Student: The target is a DUF2922 domain-containing protein from Allisonella histaminiformans: MAETKKLKMVFSTDANTHLNLTIPNPKEGLTLAGAREAATSMIPVLMTSKGAKAAALDRAVLVTTTEEELQ

The starting binder is a nanobody, numbered sequentially along its chain: QVKLEESGGGSVQAGGSLRLSCAASGHTDIILAMGWFRQVPGKEREGVARIQVLGRSTWYADSVRDRFTISQDNAKNTVYLQMNSLKLEDTAIYYCTLHYLRTSGPLRLYEVWGQGTQVTVSS

Predicted starting complex, target first:
């Protein structure tokens, strides 16, 4: 069984838009508190192509994909 | 240790062009952004241009939009700043910046700055 994980972080911007960041292979045991701490450090450097700046982390989602070969 | 190596600064007459380069070396897990700030002595640093590597988006300060272009090499560890139609007010020390994540431990953002390269525009 193959399993992969991605962390999807969704930020709101100062222009009422959203900015998504997907991080492959996050460390096992990542918590919401850890994700929020990292997000706080990222906000000053994230912006959209139109110059809207990230303002807050709206959600953090751990996406797990499992593949299983049929036998 | 992650390091930034800047090059390409110098002196040029107004209306001229220069191209800055910045190469990152060392281990990074995920590069989020590379970009350029500038500082006139006695004034605050201001952002000039940034490229967000994962999103492949660019940002420019209004004062340089349409004159400066940020770009990135195939390996995405080197960025360039093409500066065209240079003006006297573009004279400053230009600093390369790198923001990256390490994922082998706690998720954490790291920020690295270059030593700066002088750009001087004369009339």

How does it sit?

Tutor: In CDR1, Ile30 and Leu32 rest on target Ile23 and Leu21. CDR2 lies along the target's loop from Leu46 to Ser49. CDR3 reaches target Ile23 and the helical residues Ala38, Ser41, Met42 and Val45. The structures and binding effects we discuss, however plausible, are computed rather than measured.

Student: Take Ile30Gly/Arg50Phe/Leu54Gly/Gly105Pro. Ile30 contacts target Ile23 and Leu54 target Leu21, while Arg50 grazes the target around Val45 and Gly105 grazes its Lys27. Does this mutant gain or lose predicted affinity?

Tutor: It loses a great deal, and no reliable bound arrangement emerges. Removing two hydrophobic side chains may be costly, but the four swaps can't be judged separately. The starting design remains our baseline.

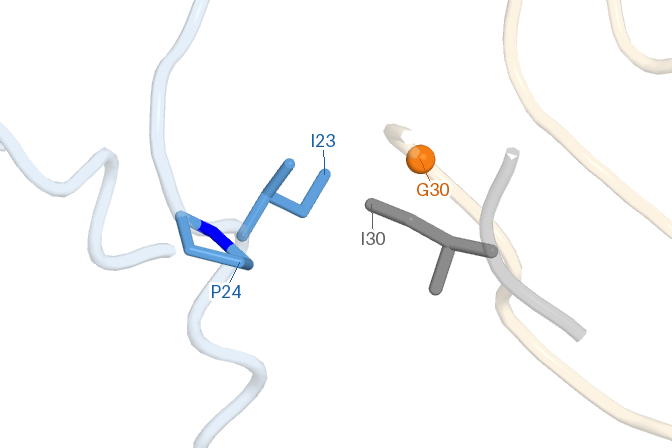
Ile30Gly near target Ile23 and Pro24, with the old side chain gray, the new one orange and target residues blue. Each close-up shows one of several predicted models, with close polar atoms joined by dashes; the description keeps to bonds found in a majority of the models.

Student: His99, in CDR3, lies against target Val45. What is the expected outcome of His99Trp?

Tutor: Probably improved binding. Tryptophan keeps that contact, and its larger ring plausibly covers the valine better. Binder Arg50 now also packs there, Ile30 reaches target Pro24, and Ser57 hydrogen-bonds to the backbone of target Met47. Trp99 joins the baseline.

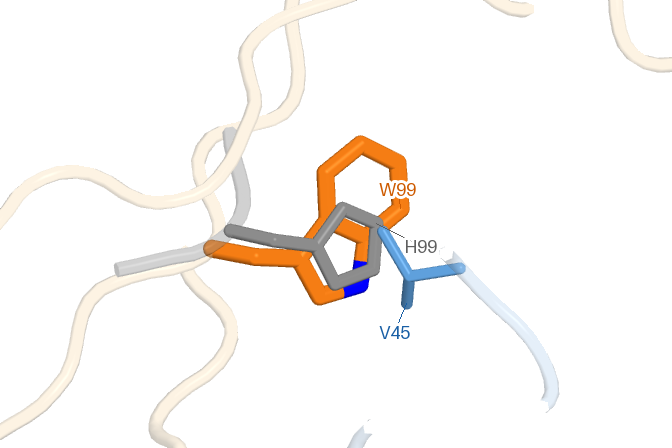
His99Trp beside target Val45.

Student: Ile30 covers target Ile23 and Pro24, and Arg50 bonds to the target's Val45 backbone. Ser57 meets target Met47 and Ser49, and Ser104 skims target Lys27. Is Ile30Thr/Arg50Thr/Ser57Thr/Ser104Arg tolerated?

Tutor: No, predicted affinity falls sharply. Thr57 lies along target Met47 to Ser49, but Thr30 hardly reaches its partners, and neither Thr50 nor Arg104 holds a contact. Threonine is probably too short to replace Arg50, though the blame may be shared.

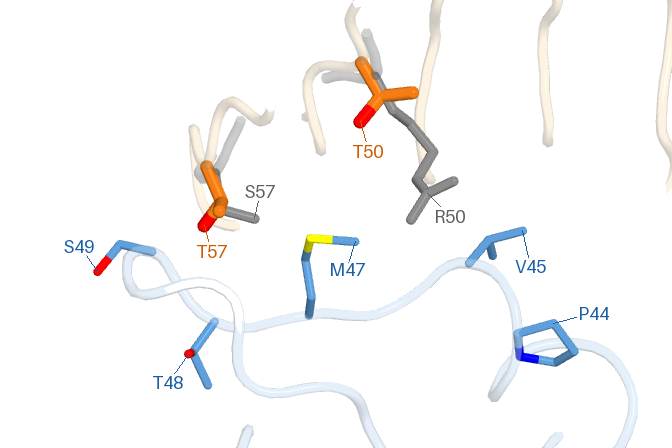
Ser57Thr and Arg50Thr near target Val45, Met47, Thr48 and Ser49.

Student: Gln52, in CDR2, touches target Leu46 and bonds to the target's Met47 backbone. Does the binder do better with Gln52Thr/Ser104Gly?

Tutor: No, it is predicted to bind about the same. Thr52 rests on target Met47, and Gly104 makes a backbone hydrogen bond with target Asn25. Binder Ser57 loses its bond and Leu107 shifts from target Ile23 to Met9, so gains and losses may cancel. The baseline stands.

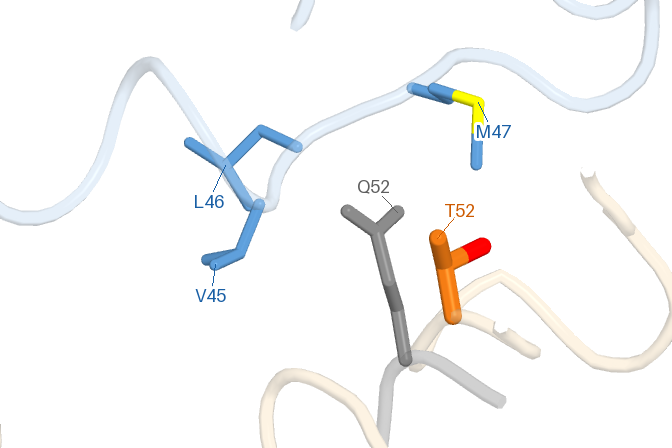
Gln52Thr near target Val45, Leu46 and Met47.

Student: Is Gln52Val, replacing that same glutamine, likely to be harmful?

Tutor: No, it is predicted to help, and we keep it. Valine gives up the hydrogen bond but still contacts target Leu46, while binder Arg50 gains target Met47. This greasy spot seems to suit a compact nonpolar side chain. Threonine has a similar shape but carries a hydroxyl, which may be why it brought no gain, although it wasn't tried alone.

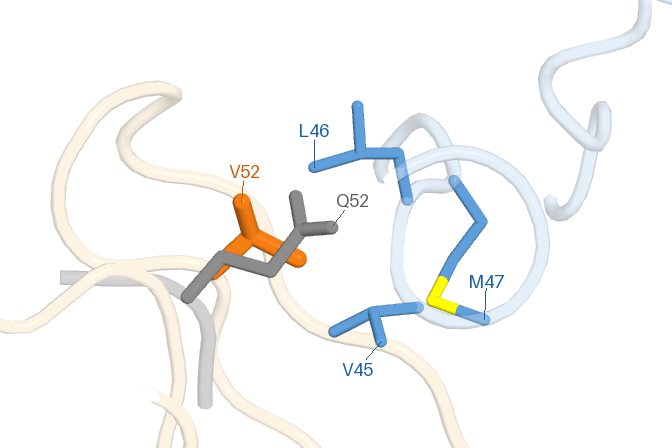
Gln52Val near target Val45, Leu46 and Met47.

Student: Leu54 and Gly55 now only brush target Leu21, and Gly105 target Lys27. Ser57 bonds to the target's Met47 backbone and touches its Thr48 and Ser49. Does Leu54Gln/Gly55Gln/Ser57Ala/Gly105Pro compromise binding?

Tutor: It doesn't; predicted binding strengthens, and all four carry forward. Gln54 lies on target Leu21 and Thr22, bonding to the latter's backbone. Gln55 bonds to the target's Asn20 backbone and contacts its Leu19 and Met47. Ala57 sits on target Met47 and Thr48, and Pro105 on target Lys27, Gly29 and Leu30. Glutamine amides suit an exposed strand backbone, but no swap can take sole credit.

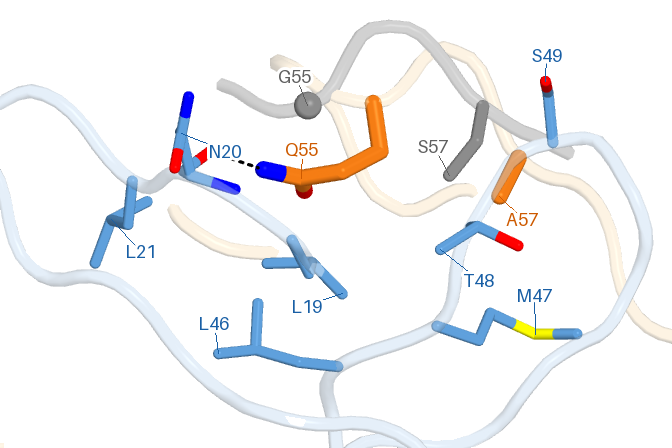
Gly55Gln and Ser57Ala near target Leu19, Asn20, Met47 and Thr48.

Student: With Pro105 on that target loop and Ile30 on target Ile23 and Pro24, does Ile30Leu/Pro105Arg gain or lose affinity?

Tutor: It gains predicted affinity and becomes the baseline. Binder Leu30 keeps target Ile23, Arg105 only grazes target Lys27, and binder Thr103 forms a backbone-to-backbone bond with that lysine. Removing proline may let CDR3 settle differently, but several contacts also vanish, so the explanation is uncertain.

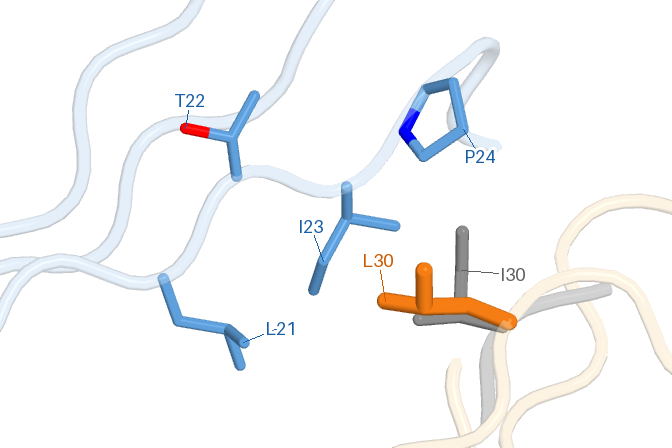
Ile30Leu near target Leu21, Ile23 and Pro24.

Student: Arg56, in CDR2, scarcely reaches target Ser49. What should we expect from Arg56Leu?

Tutor: Probably unchanged binding. Leucine is just as peripheral, which suggests that neither charge nor hydrophobicity matters much here. Arg56 stays.

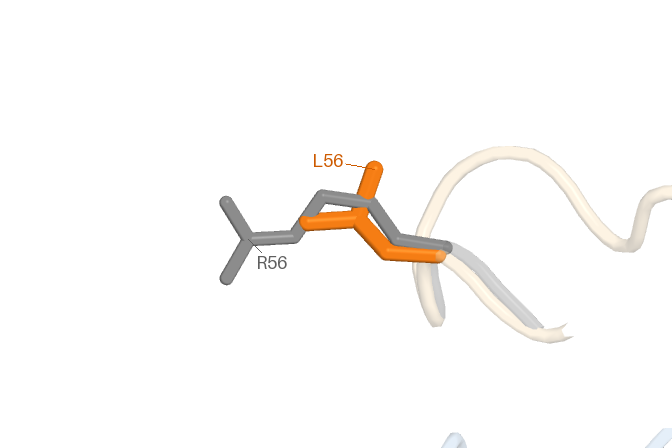
Arg56Leu, with no target residue close enough to draw.

Student: Thr103 bonds to the backbone of target Asn25 and Lys27. Is Thr103Gln tolerated?

Tutor: Yes, with predicted affinity unchanged. Glutamine bonds to the backbone of target Pro24, Asn25 and Lys27, and leans on the target's Pro26 and Lys27. Binder Leu30 loses target Ile23, however, perhaps offsetting the extra bonding. We keep Thr103.

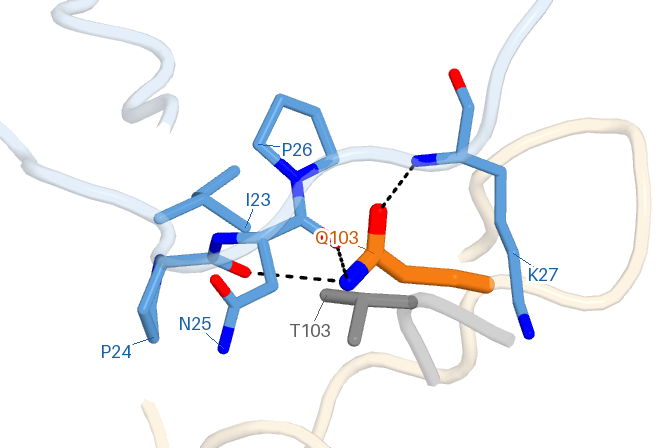
Thr103Gln beside the target stretch from Ile23 to Lys27.

Student: Leu101, in CDR3, bridges target Ile23 and Met42. Does the binder do better with Leu101Ala?

Tutor: No, about the same in the prediction, so Leu101 remains. Alanine barely reaches target Met42, while binder Leu30 gains target Leu21 and Leu32 loses target Val45 and Leu46. The contacts don't explain why losing that bulk costs so little.

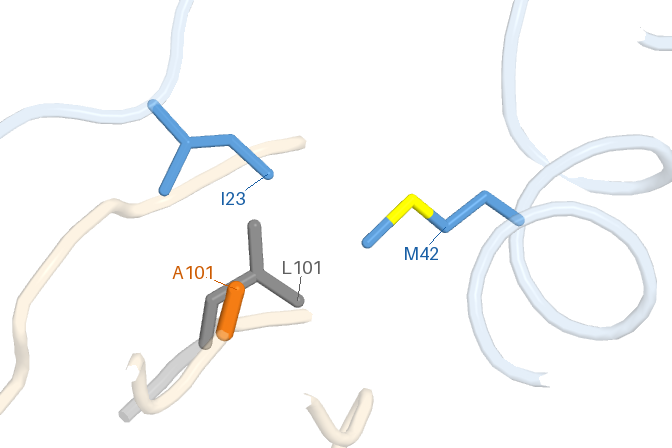
Leu101Ala near target Ile23 and Met42.

Student: Ala33, in CDR1, lightly touches target Val45. Is Ala33Leu likely to be harmful?

Tutor: Yes, it is predicted to be very harmful. Leucine does pack against the valine, but binder Arg50 loses both its packing and its backbone hydrogen bond there. The larger side chain apparently crowds out a more useful neighbour.

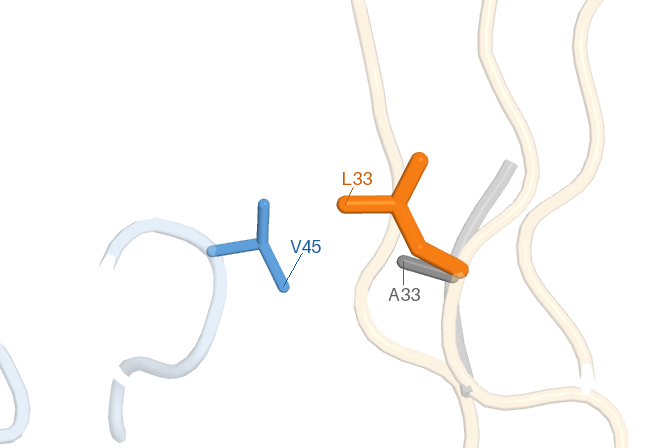
Ala33Leu beside target Val45.

Student: Arg105 makes only glancing contact with target Lys27. Does Arg105Tyr compromise binding?

Tutor: No, predicted binding is intact but no better, and Arg105 stays. Tyrosine also just skims the lysine. That suggests the earlier gain didn't depend on arginine's charge.

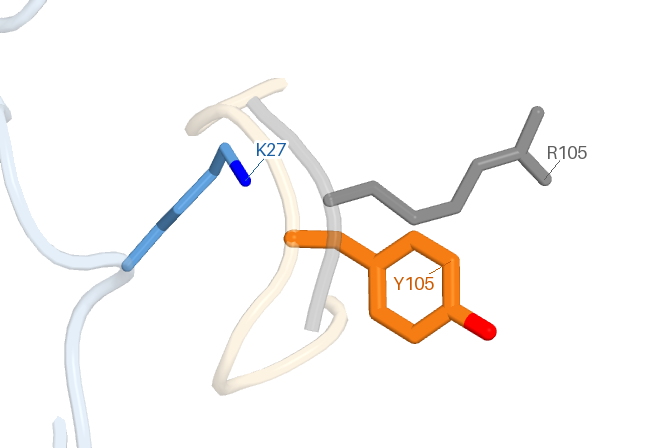
Arg105Tyr near target Lys27.

Student: Binder Leu30 touches target Ile23, and Leu32 nestles among target Leu21, Met42, Val45 and Leu46. Does Leu30Ile/Leu32Arg gain or lose affinity?

Tutor: It loses heavily in the prediction. Ile30 contacts target Pro24 instead. Arg32 keeps target Leu21 and bonds to the target's Thr22 backbone but leaves the rest of the patch, and binder Thr103 loses its bond with target Lys27. Isoleucine served at position 30 in earlier baselines, so the likelier cause is a charge in a hydrophobic site.

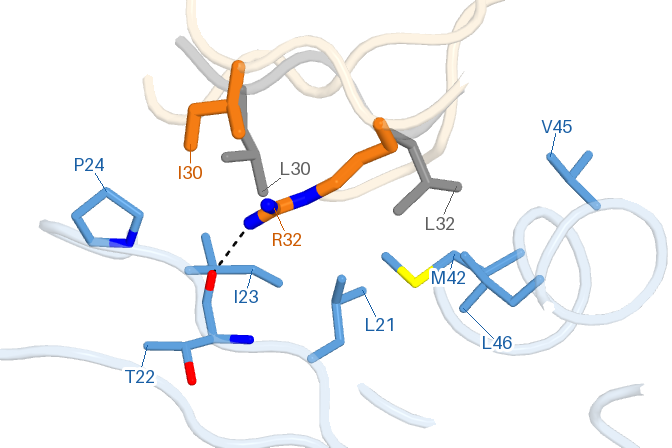
Leu32Arg and Leu30Ile near target Leu21, Ile23, Met42, Val45 and Leu46.

Student: Leu32 fills that patch, Thr103 and Arg105 sit by target Lys27, and Leu107 contacts target Ile23 and Ala38. What is expected of Leu32Met/Thr103Ser/Arg105Asp/Leu107Gln?

Tutor: Probably diminished binding. Met32 keeps leucine's partners and Ser103 still bonds to the target backbone, but Asp105 holds no contact. Gln107 moves to target Leu30, Gly34 and Ala35, bonding to the target's Thr31 backbone. Losing leucine's hydrophobic packing at 107 is a plausible cause, though it isn't isolated.

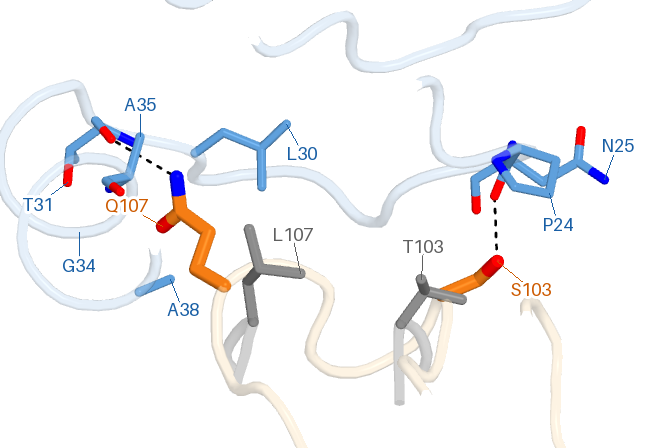
Leu107Gln and Thr103Ser near target Pro24, Asn25, Leu30, Thr31, Gly34 and Ala35.

Student: Binder Leu30 and Leu107 share target Ile23, with Leu107 also on target Ala38. Is Leu30Ile/Leu107Asp tolerated?

Tutor: No, much of the predicted affinity is lost. Ile30 covers target Ile23 and Pro24, as it has before, but Asp107 touches only target Gly34. A short, charged side chain is probably a poor match for this nonpolar surface, consistent with the glutamine mutant.

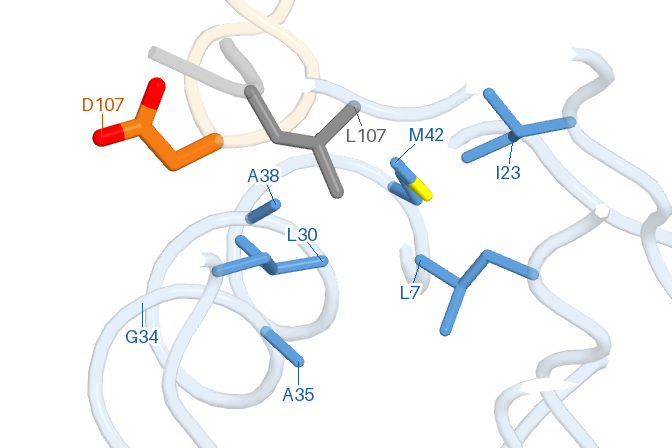
Leu107Asp near target Ile23, Gly34, Ala38 and Met42.

Student: Back in CDR1, Leu30 lies on target Ile23 and Leu32 between the target's strand and helix. Does the binder do better with Leu30Phe/Leu32Gly?

Tutor: No, it is predicted to bind far worse. Phe30 spreads over target Leu21, Ile23 and Pro24, but Gly32 makes no lasting contact, and binder Gln55 loses target Met47. The ring seemingly can't make up for emptying the neighbouring site.

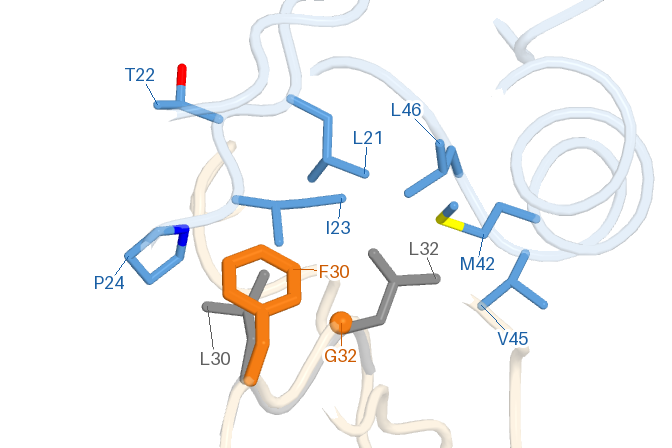
Leu30Phe and Leu32Gly near target Leu21, Ile23, Pro24, Met42, Val45 and Leu46.

Student: Arg50 packs and bonds at target Val45, and Arg56 skims target Ser49. Ala57 and Trp59 rest on target Met47, Ala57 also on target Thr48. Is Arg50Met/Arg56Met/Ala57Thr/Trp59Phe likely to be harmful?

Tutor: Yes, a large loss is predicted. Met50 keeps the packing without the hydrogen bond, Met56 has no stable contact, and Phe59 stays on target Met47. Thr57 bonds to the target backbone from Met47 to Ser49, yet binder Val52 loses target Leu46 and Met47, and Gln55 loses the latter too. Either the missing arginine bond or crowding by threonine could be responsible.

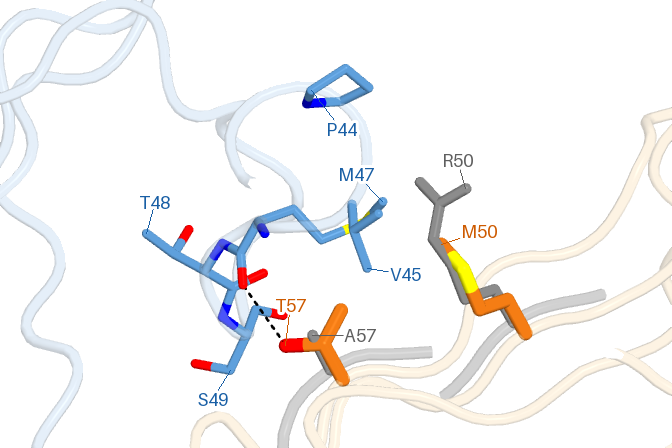
Ala57Thr and Arg50Met near target Val45, Met47, Thr48 and Ser49.

Student: Which design comes out best overall?

Tutor: The baseline reached with Ile30Leu/Pro105Arg. Relative to the start it carries Ile30Leu/Gln52Val/Leu54Gln/Gly55Gln/Ser57Ala/His99Trp/Gly105Arg, and it is predicted to bind far better, with a confidently modelled interface.

Its sequence is: QVKLEESGGGSVQAGGSLRLSCAASGHTDLILAMGWFRQVPGKEREGVARIVVQQRATWYADSVRDRFTISQDNAKNTVYLQMNSLKLEDTAIYYCTLWYLRTSRPLRLYEVWGQGTQVTVSS

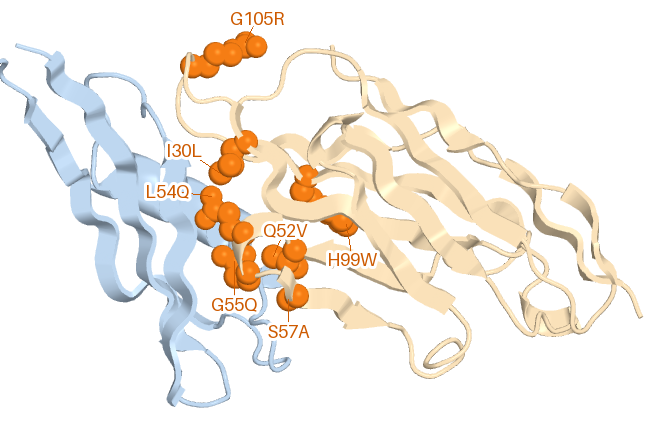
The whole final complex, with the target pale blue, the binder pale orange and side chains that differ from the start as orange spheres.

Student: So what does this target want from a binder?

Tutor: The predictions favor hydrophobic cover of the surface between its strand and helix. That means leucine at binder position 32 against target Leu21, Met42, Val45 and Leu46, and leucines at 30 and 107 on target Ile23. The clearest evidence, from single swaps, supports Trp99 on target Val45 and Val52 on target Leu46, along with a small residue at 33 that leaves room for Arg50.

Around that core, they favor polar groups that meet the target's backbone: Arg50 at target Val45, Gln54 and Gln55 along the strand, and Thr103 or glutamine at the loop around target Lys27. Most of these were judged only in combination. Binder positions 56, 101 and 105 each accept a quite different side chain.

The predictions argue against bulk at 33 and, from combined swaps, against charge or glycine at 32, polar residues at 107 and replacing Arg50. New contacts seem to be worth little when they displace the ones holding the core together.